# Side-chain swaps in a minibinder against a Caldivirga DUF4065 protein

The binder covers a mixed surface on the DUF4065 domain-containing protein from Caldivirga, where aromatic and aliphatic side chains lie alongside acidic ones. The target's helices, strands and loops all contribute. The 63-residue binder lays its first helix across this surface, with support from its second.

Target sequence, possibly one domain of the protein: MDALMRFMRITIKGGLRIFTVMEDIRKCILLDSIRMLDGSCSIDKLALLMYIVDKQSGFSVFTWSIEDYFPVSQDFLDTVEELRRGGYVVVDNGKVSVTDAVFDSSACSNHWLYGRLISYVSDVIGKYKGKDVNELLSEVVEIP

Starting binder: SELKEKFINALLAKRQYMRRIISLIESGDDSAENIQKLAEAKQKYEQYSRAMKRLIKELLAQQ

Modelled complex:
């Protein structure tokens, strides 16, 4: 009873704020991930890495579905576009690169979810940084 | 698995041309040159889509 009532109170009174914090965490995680990839990577590689992070962590930062043998997430694509519109990344020919613009990460750095996610991100990128997107997709794709 | 590698490469190429098609449509440029680029990108997209279908059949037959 108390957990459900607490959840309802947070949802009703802080729903917009909870949604805004998740958007900030998504942006922080993507920026940190691109930086760990030396400031640039293909959008497909970034998507595959975030898919693996969500599968390993179980936090479902992004919502994924498999479309034509590839993991797709509208939240992921929307987050990349928001970073592009804000000037934090440039997107060219399927590659995303960080700019010199500084994102205000204050909402992220103290959040417990970010702290847990960044550990998974670091582990996944550490394992797969040296692999081409082809090799990474080969490990993710399921062919019957 | 040479067949799996070919399938993965075709899949990534298909996605590259999908993004190209979207970019060309979103530009709103209706010049003859841009229409030709769009037709060429669609042709490539369909070529890789057919290659993926063929490669899947070969992979399943390999057991």
């Amino acid at each position: 009873m108390d957990a459900l009532m607490r959840f309802m109170r947070i949802t009703i009174k802080g729903g917009l704020r909870i949604f805004t914090v998740m958007e900030d965490i998504r942006k922080c995680i993507l920026l940190d991930s691109i930086r760990m990839l030396d400031g640039s990577c293909s959008i497909d590689k970034l998507a595959l890495l975030m898919y693996i992070v969500d599968k390993q962590s179980g936090f479902s930062v992004f919502t994924w579905s498999i479309e034509d043998y590839f993991p797709v997430s509208q939240d992921f694509l929307d987050t990349v576009e928001e970073l592009r519109r804000g000037g934090y990344v440039v997107v060219d020919n399927g590659k995303v690169s960080v700019t010199d613009a500084v994102f205000d990460s204050s909402a992220c750095s103290n959040h417990w979810l970010y702290g847990r996610l960044i550990s998974y991100v670091s582990d996944v990128i550490g394992k797969y940084k040296g692999k081409d997107v082809n090799e990474l997709l080969s490990e993710v794709v399921e062919i019957p | 698995s040479e067949l799996k590698e070919k399938f993965i490469n075709a899949l990534l190429a298909k996605r590259q041309y999908m993004r190209r098609i979207i970019s060309l449509i979103e530009s709103g440029d209706d010049s003859a040159e841009n229409i030709q680029k769009l037709a060429e990108a669609k042709q490539k997209y369909e070529q890789y889509s057919r290659a993926m279908k063929r490669l899947i059949k070969e992979l399943l037959a390999q057991q």

Nothing here is measured in a lab: both the structures and the effects of the swaps are computed. Each variant is compared with the reference, the best design so far. Target residues are marked as such, and all others are the binder's.

1. What does R19Y, in the first helix, do to the starting binder? The variant is predicted to bind far better. Arg19 forms a salt bridge with target Asp44, whereas Tyr19 hydrogen-bonds to that acid and rests against target Ile43, Asp44 and Gly94. Tyrosine probably suits this spot because it covers surface while still offering a polar partner. Elsewhere, Gln16 gains a hydrogen bond to the backbone of target Asn93, and Ile56 leaves target Ile143. This variant becomes the reference.

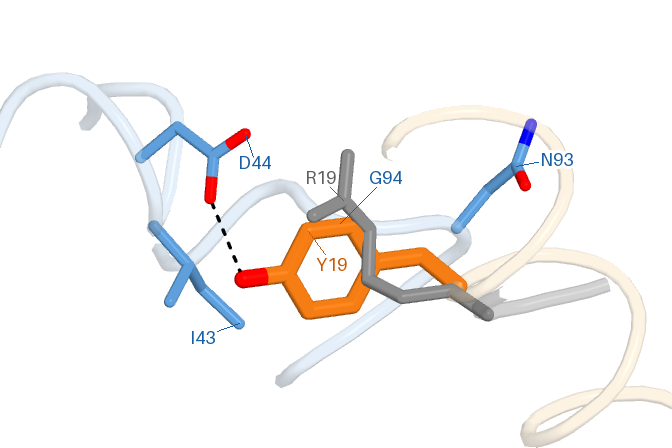
R19Y beside target Ile43, Asp44, Asn93 and Gly94, with the old side chain gray, the new one orange and target residues blue. These views use one predicted model apiece and draw its polar contacts as dashes; only those that persist from model to model count as bonds in the text.

2. How do N9K and I56L, one in each helix, fare together? Predicted binding is about the same, so the reference stays. Asn9 hydrogen-bonds to target Asn134, which Lys9 only brushes, while Leu56 meets target Tyr69 and Pro144 as isoleucine does. The hydrogen bond appears dispensable.

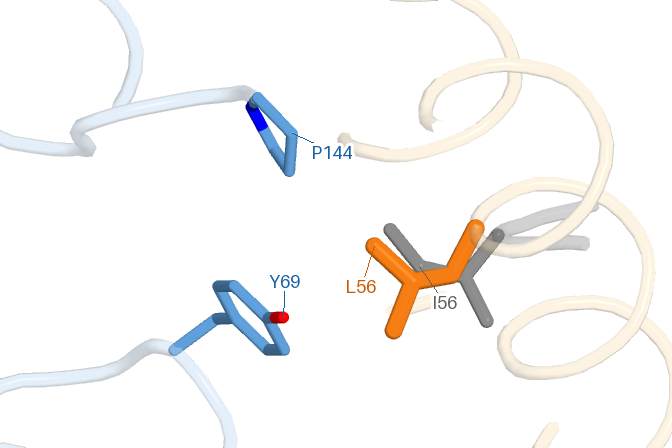
I56L with target Tyr69 and Pro144.

3. What follows from K4Q and R15V in the first helix? The pair is computed to be highly unfavorable. In the reference, Lys4 lies against target Ile143, and Arg15 contacts target Phe70 while forming a salt bridge with target Asp44. The variant has no reliable placement on the target. Short, uncharged valine cannot make that bridge, a plausible cause, though K4Q may share the blame.

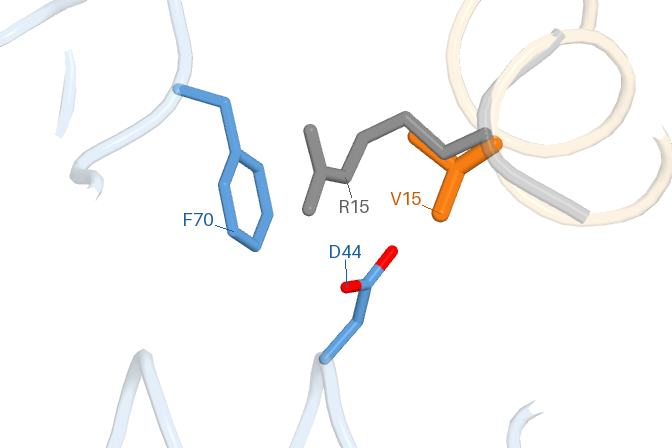
R15V laid onto the reference pose, with target Asp44 and Phe70.

4. What if the first helix takes F7Y and Y19M? Binding is predicted to be much worse. Met19 still touches target Ile43 and Gly94 but loses tyrosine's packing and hydrogen bond with target Asp44. Tyr7 keeps phenylalanine's contacts with target Tyr69 and Ile143 and adds a hydrogen bond to the backbone of target Asp68. Nearby packing also changes, with Leu11 and Leu12 both leaving target Leu137. Either swap could be responsible.

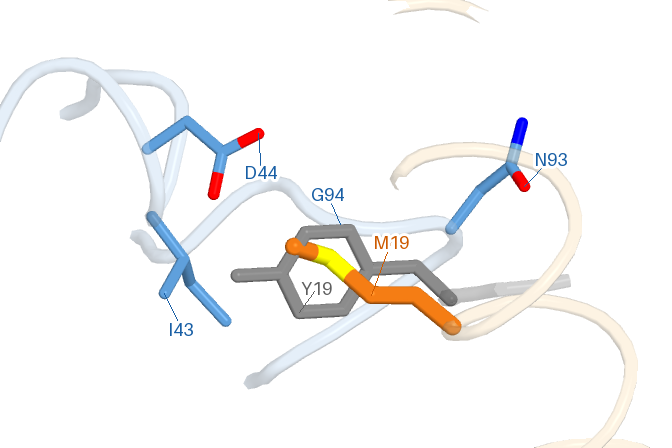
Y19M with target Ile43, Asp44, Asn93 and Gly94.

5. How does the binder respond to the adjacent swaps Y19F and R20S? They are computed to be strongly unfavorable, and no dependable pose emerges. Phenylalanine lacks the hydroxyl that Tyr19 offers target Asp44, which may matter. However, Arg20, which has a backbone hydrogen bond with target Asn93, changes too, so the hydroxyl's worth is not isolated.

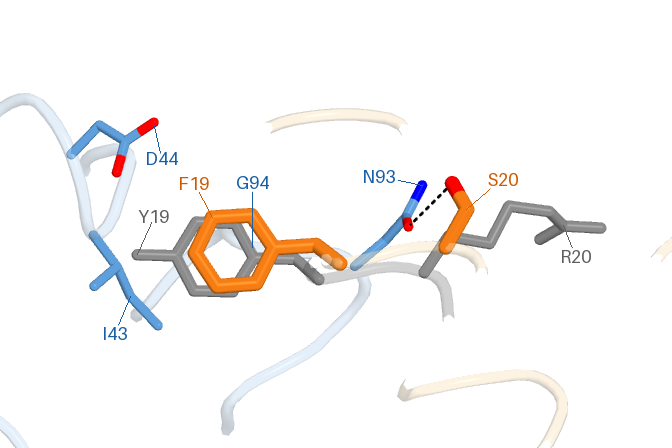
Y19F and R20S with target Ile43, Asp44, Asn93 and Gly94.

6. What does K14Y do alone in the first helix? This variant is predicted to bind far worse. Lys14 forms a salt bridge with Asp68 in a target loop, and neutral tyrosine cannot supply that charge. The lost pairing is a likely cause, although the new pose is too uncertain to read.

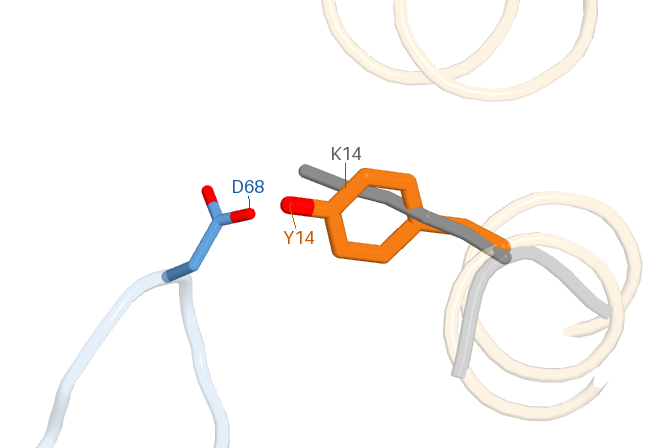
K14Y laid onto the reference pose, with target Asp68.

7. And if L11W accompanies K14Y? Again the result is computed to be highly unfavorable, with no trustworthy pose. Leu11 sits against target Tyr69 and Leu137, where tryptophan may be too bulky. Since K14Y is so costly alone, however, this says little about Trp11 beyond its failure to rescue the variant.

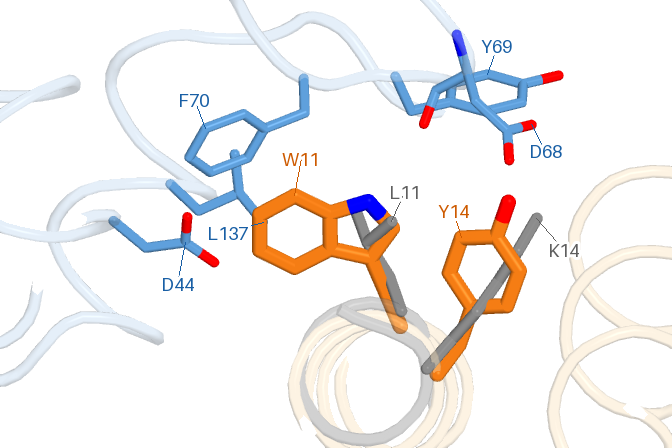
L11W and K14Y laid onto the reference pose, with target Asp44, Asp68, Tyr69, Phe70 and Leu137.

8. Where does Y19L lead when paired with M52R in the second helix? The variant is predicted to bind much worse and cannot be placed with confidence. Leucine has neither the ring nor the hydroxyl that Tyr19 presents to target Asp44. Met52 only grazes target Asp68 and Tyr69, but a long, charged replacement could carry its own cost.

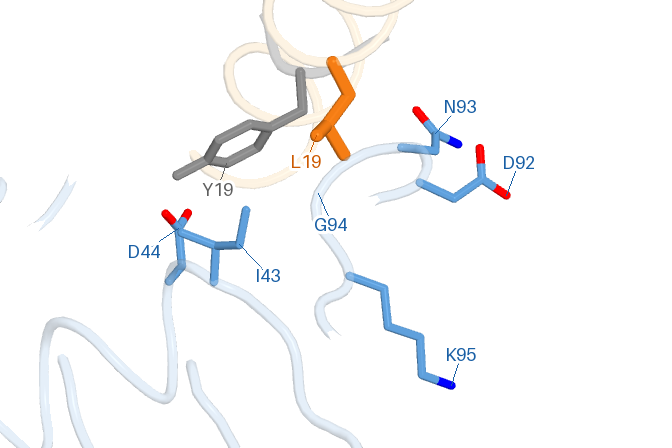
Y19L laid onto the reference pose, with target Ile43, Asp44 and Asp92 through Lys95.

9. What happens when F7M replaces a first-helix ring with a flexible chain? The swap is computed to be roughly neutral and is not kept. Phe7 touches target Tyr69 and Ile143, while Met7 retains only the latter. Met52 settles against target Asp68 and Leu59 against target Pro144, perhaps compensating. A ring seems optional here.

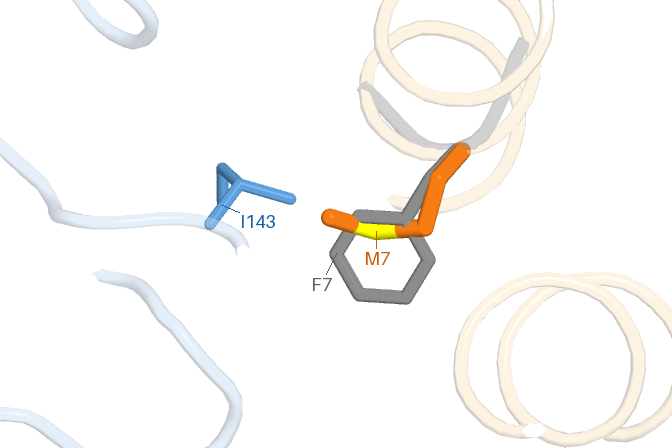
F7M with target Ile143, the old binder laid onto the new pose.

10. How do R15P and L59K, one per helix, compare with the reference? Predicted binding is far worse, with no reliable pose. Proline removes Arg15's salt bridge to target Asp44 and tends to disrupt helices. Lys59 adds charge where leucine lightly touches the nonpolar target residues Ile143 and Pro144. Proline is the likelier culprit, but the effects cannot be separated.

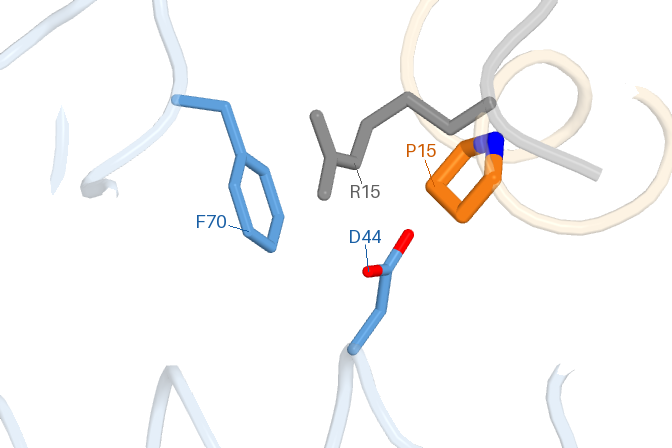
R15P laid onto the reference pose, with target Asp44 and Phe70.

11. What comes of L11I in the first helix with I56E in the second? The pair is computed to be favorable. Ile11 keeps leucine's contacts with target Tyr69 and Leu137. Glu56 gives up isoleucine's contact with target Pro144 but stays against target Tyr69 and adds a hydrogen bond to it. Meanwhile, Leu12 reaches target Phe70, Met52 meets target Asp68, and Ser23 hydrogen-bonds to target Asp92. A subtly improved fit may explain the gain, and both swaps join R19Y in the reference.

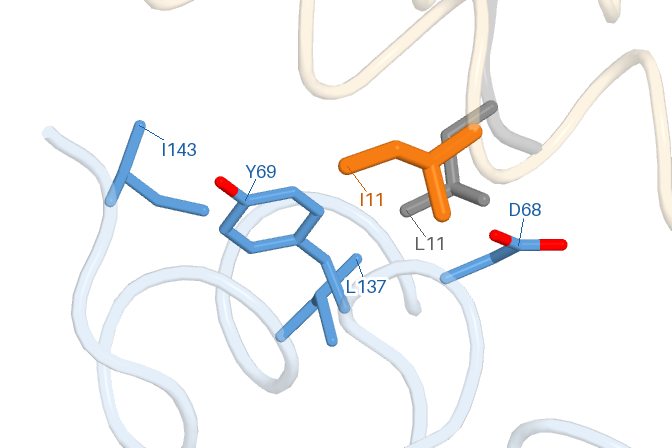
L11I with target Asp68, Tyr69, Leu137 and Ile143.

12. How does K14Y behave in this new reference? It is predicted to bind worse, though the drop is smaller than before. Tyr14 lies against target Asp68 and hydrogen-bonds to it, and Gln16 gains a hydrogen bond to target Asn93. These neutral interactions apparently do not make up for lysine's salt bridge.

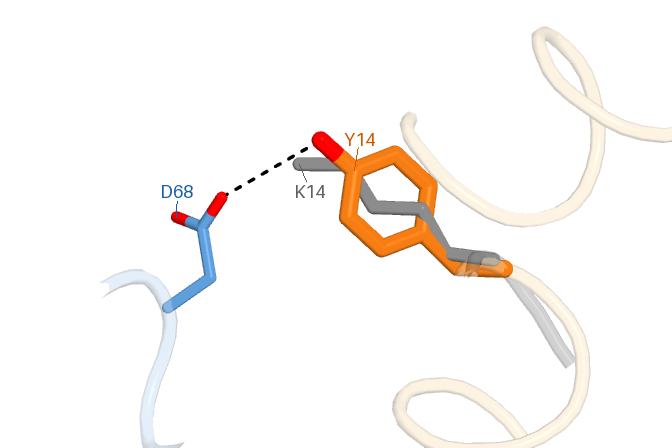
K14Y with target Asp68.

13. What about D30Y in the binder's loop and A51E in its second helix? Predicted binding is essentially unchanged, and neither is kept. Neither position has a consistent contact with the target before or after, which probably explains the tolerance.

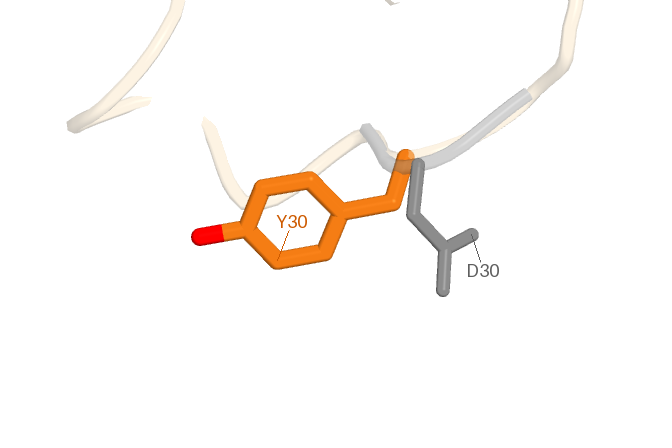
D30Y, with no target residue near enough to draw.

14. What do E56M and L60I do to the second helix's contribution? Together they are computed to be about neutral, so the reference stands. Met56 loses glutamate's hydrogen bond but lies against target Tyr69, Ile143 and Pro144, while Ile60 loses leucine's contact with target Pro144. Leu59 and Gln63 also leave that proline, and Met52 gains target Tyr69. New nonpolar packing may offset the losses.

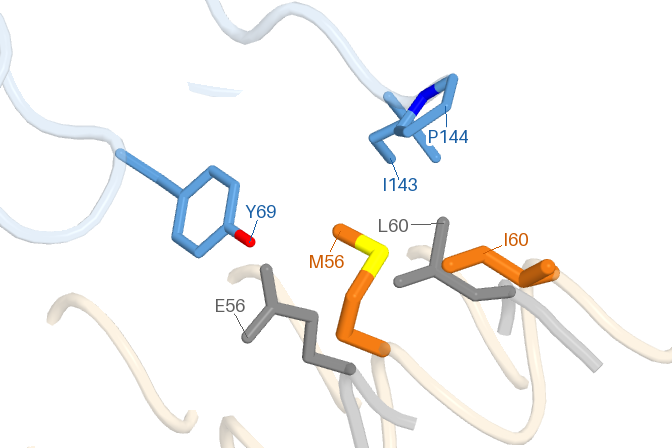
E56M and L60I with target Tyr69, Ile143 and Pro144.

15. Does shortening a first-helix side chain with I8V matter? The variant is predicted to bind about as well and is not carried forward. Both residues touch target Asn134 and Ile143, with valine trading target Ser138 for target Leu137. Either branched, nonpolar side chain seems to fit.

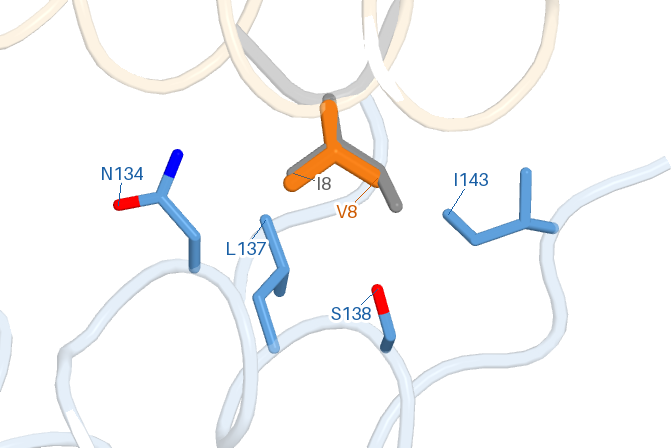
I8V with target Asn134, Leu137, Ser138 and Ile143.

16. How does the first helix take F7W with R15S? The combination is computed to be strongly unfavorable, and the pose shifts. Ser15 still touches target Phe70 but loses arginine's salt bridge to target Asp44, and Tyr19 loses its hydrogen bond to the same acid. Trp7 keeps target Tyr69 and Ile143 while exchanging target Pro144 for target Val141. Although Gln16 now hydrogen-bonds to target Asp44, poorer pairing with that acid is a plausible cause. The larger ring could also contribute.

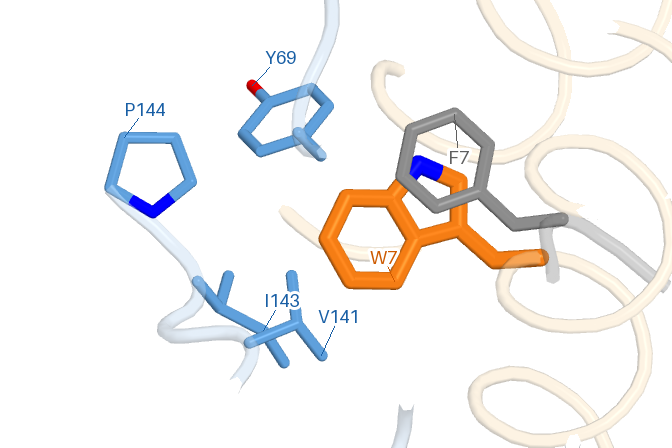
F7W with target Tyr69, Val141, Ile143 and Pro144.

17. What is the effect of I11L and R20K, both in the first helix? The variant is predicted to bind worse. The swapped residues' own contacts do not explain why: position 11 still meets target Tyr69 and Leu137, and position 20 still skims target Asn93. Elsewhere, Leu12 loses target Phe70, Ser23 its hydrogen bond to target Asp92, and Gln63 target Pro144. The Leu12 and Ser23 contacts appear in variant 11, suggesting that Ile11 helps seat the helix, although neither variant isolates it.

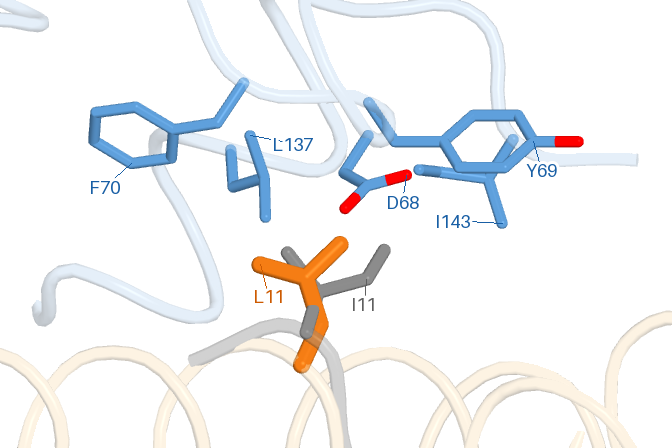
I11L with target Asp68, Tyr69, Phe70, Leu137 and Ile143.

The best design overall is variant 11, carrying L11I, R19Y and I56E. It is predicted to bind far better than the start, and its interface is modelled with confidence.

Final binder: SELKEKFINAILAKRQYMYRIISLIESGDDSAENIQKLAEAKQKYEQYSRAMKRLEKELLAQQ

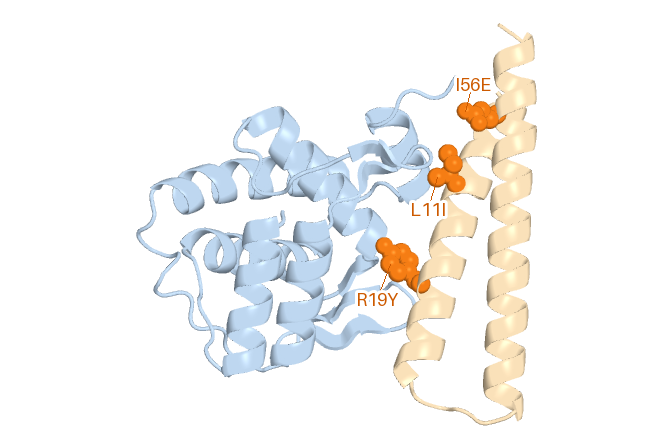
The final complex, with the target pale blue, the binder pale orange and side chains that differ from the start as orange spheres.

Against this target, the predictions favor a first helix that pairs positive charges with the target's acids: Lys14 with target Asp68 and Arg15 with target Asp44. They also favor tyrosine at position 19, packing around target Asp44 while hydrogen-bonding to it. Single swaps support Lys14 and Tyr19, whereas the case for Arg15 rests on paired swaps.

Nonpolar side chains at positions 7, 8, 11 and 12 cover target Tyr69, Phe70, Leu137 and Ile143. Methionine is tolerated at 7 and valine at 8, and isoleucine appears preferable at 11. The second helix adds contacts with target Tyr69 and Pro144, and position 56 accepts either hydrogen-bonding glutamate or a nonpolar chain. The predictions argue against giving up the charge at 14 or 15, putting proline in the first helix, or replacing Tyr19 with a side chain that cannot both pack and hydrogen-bond.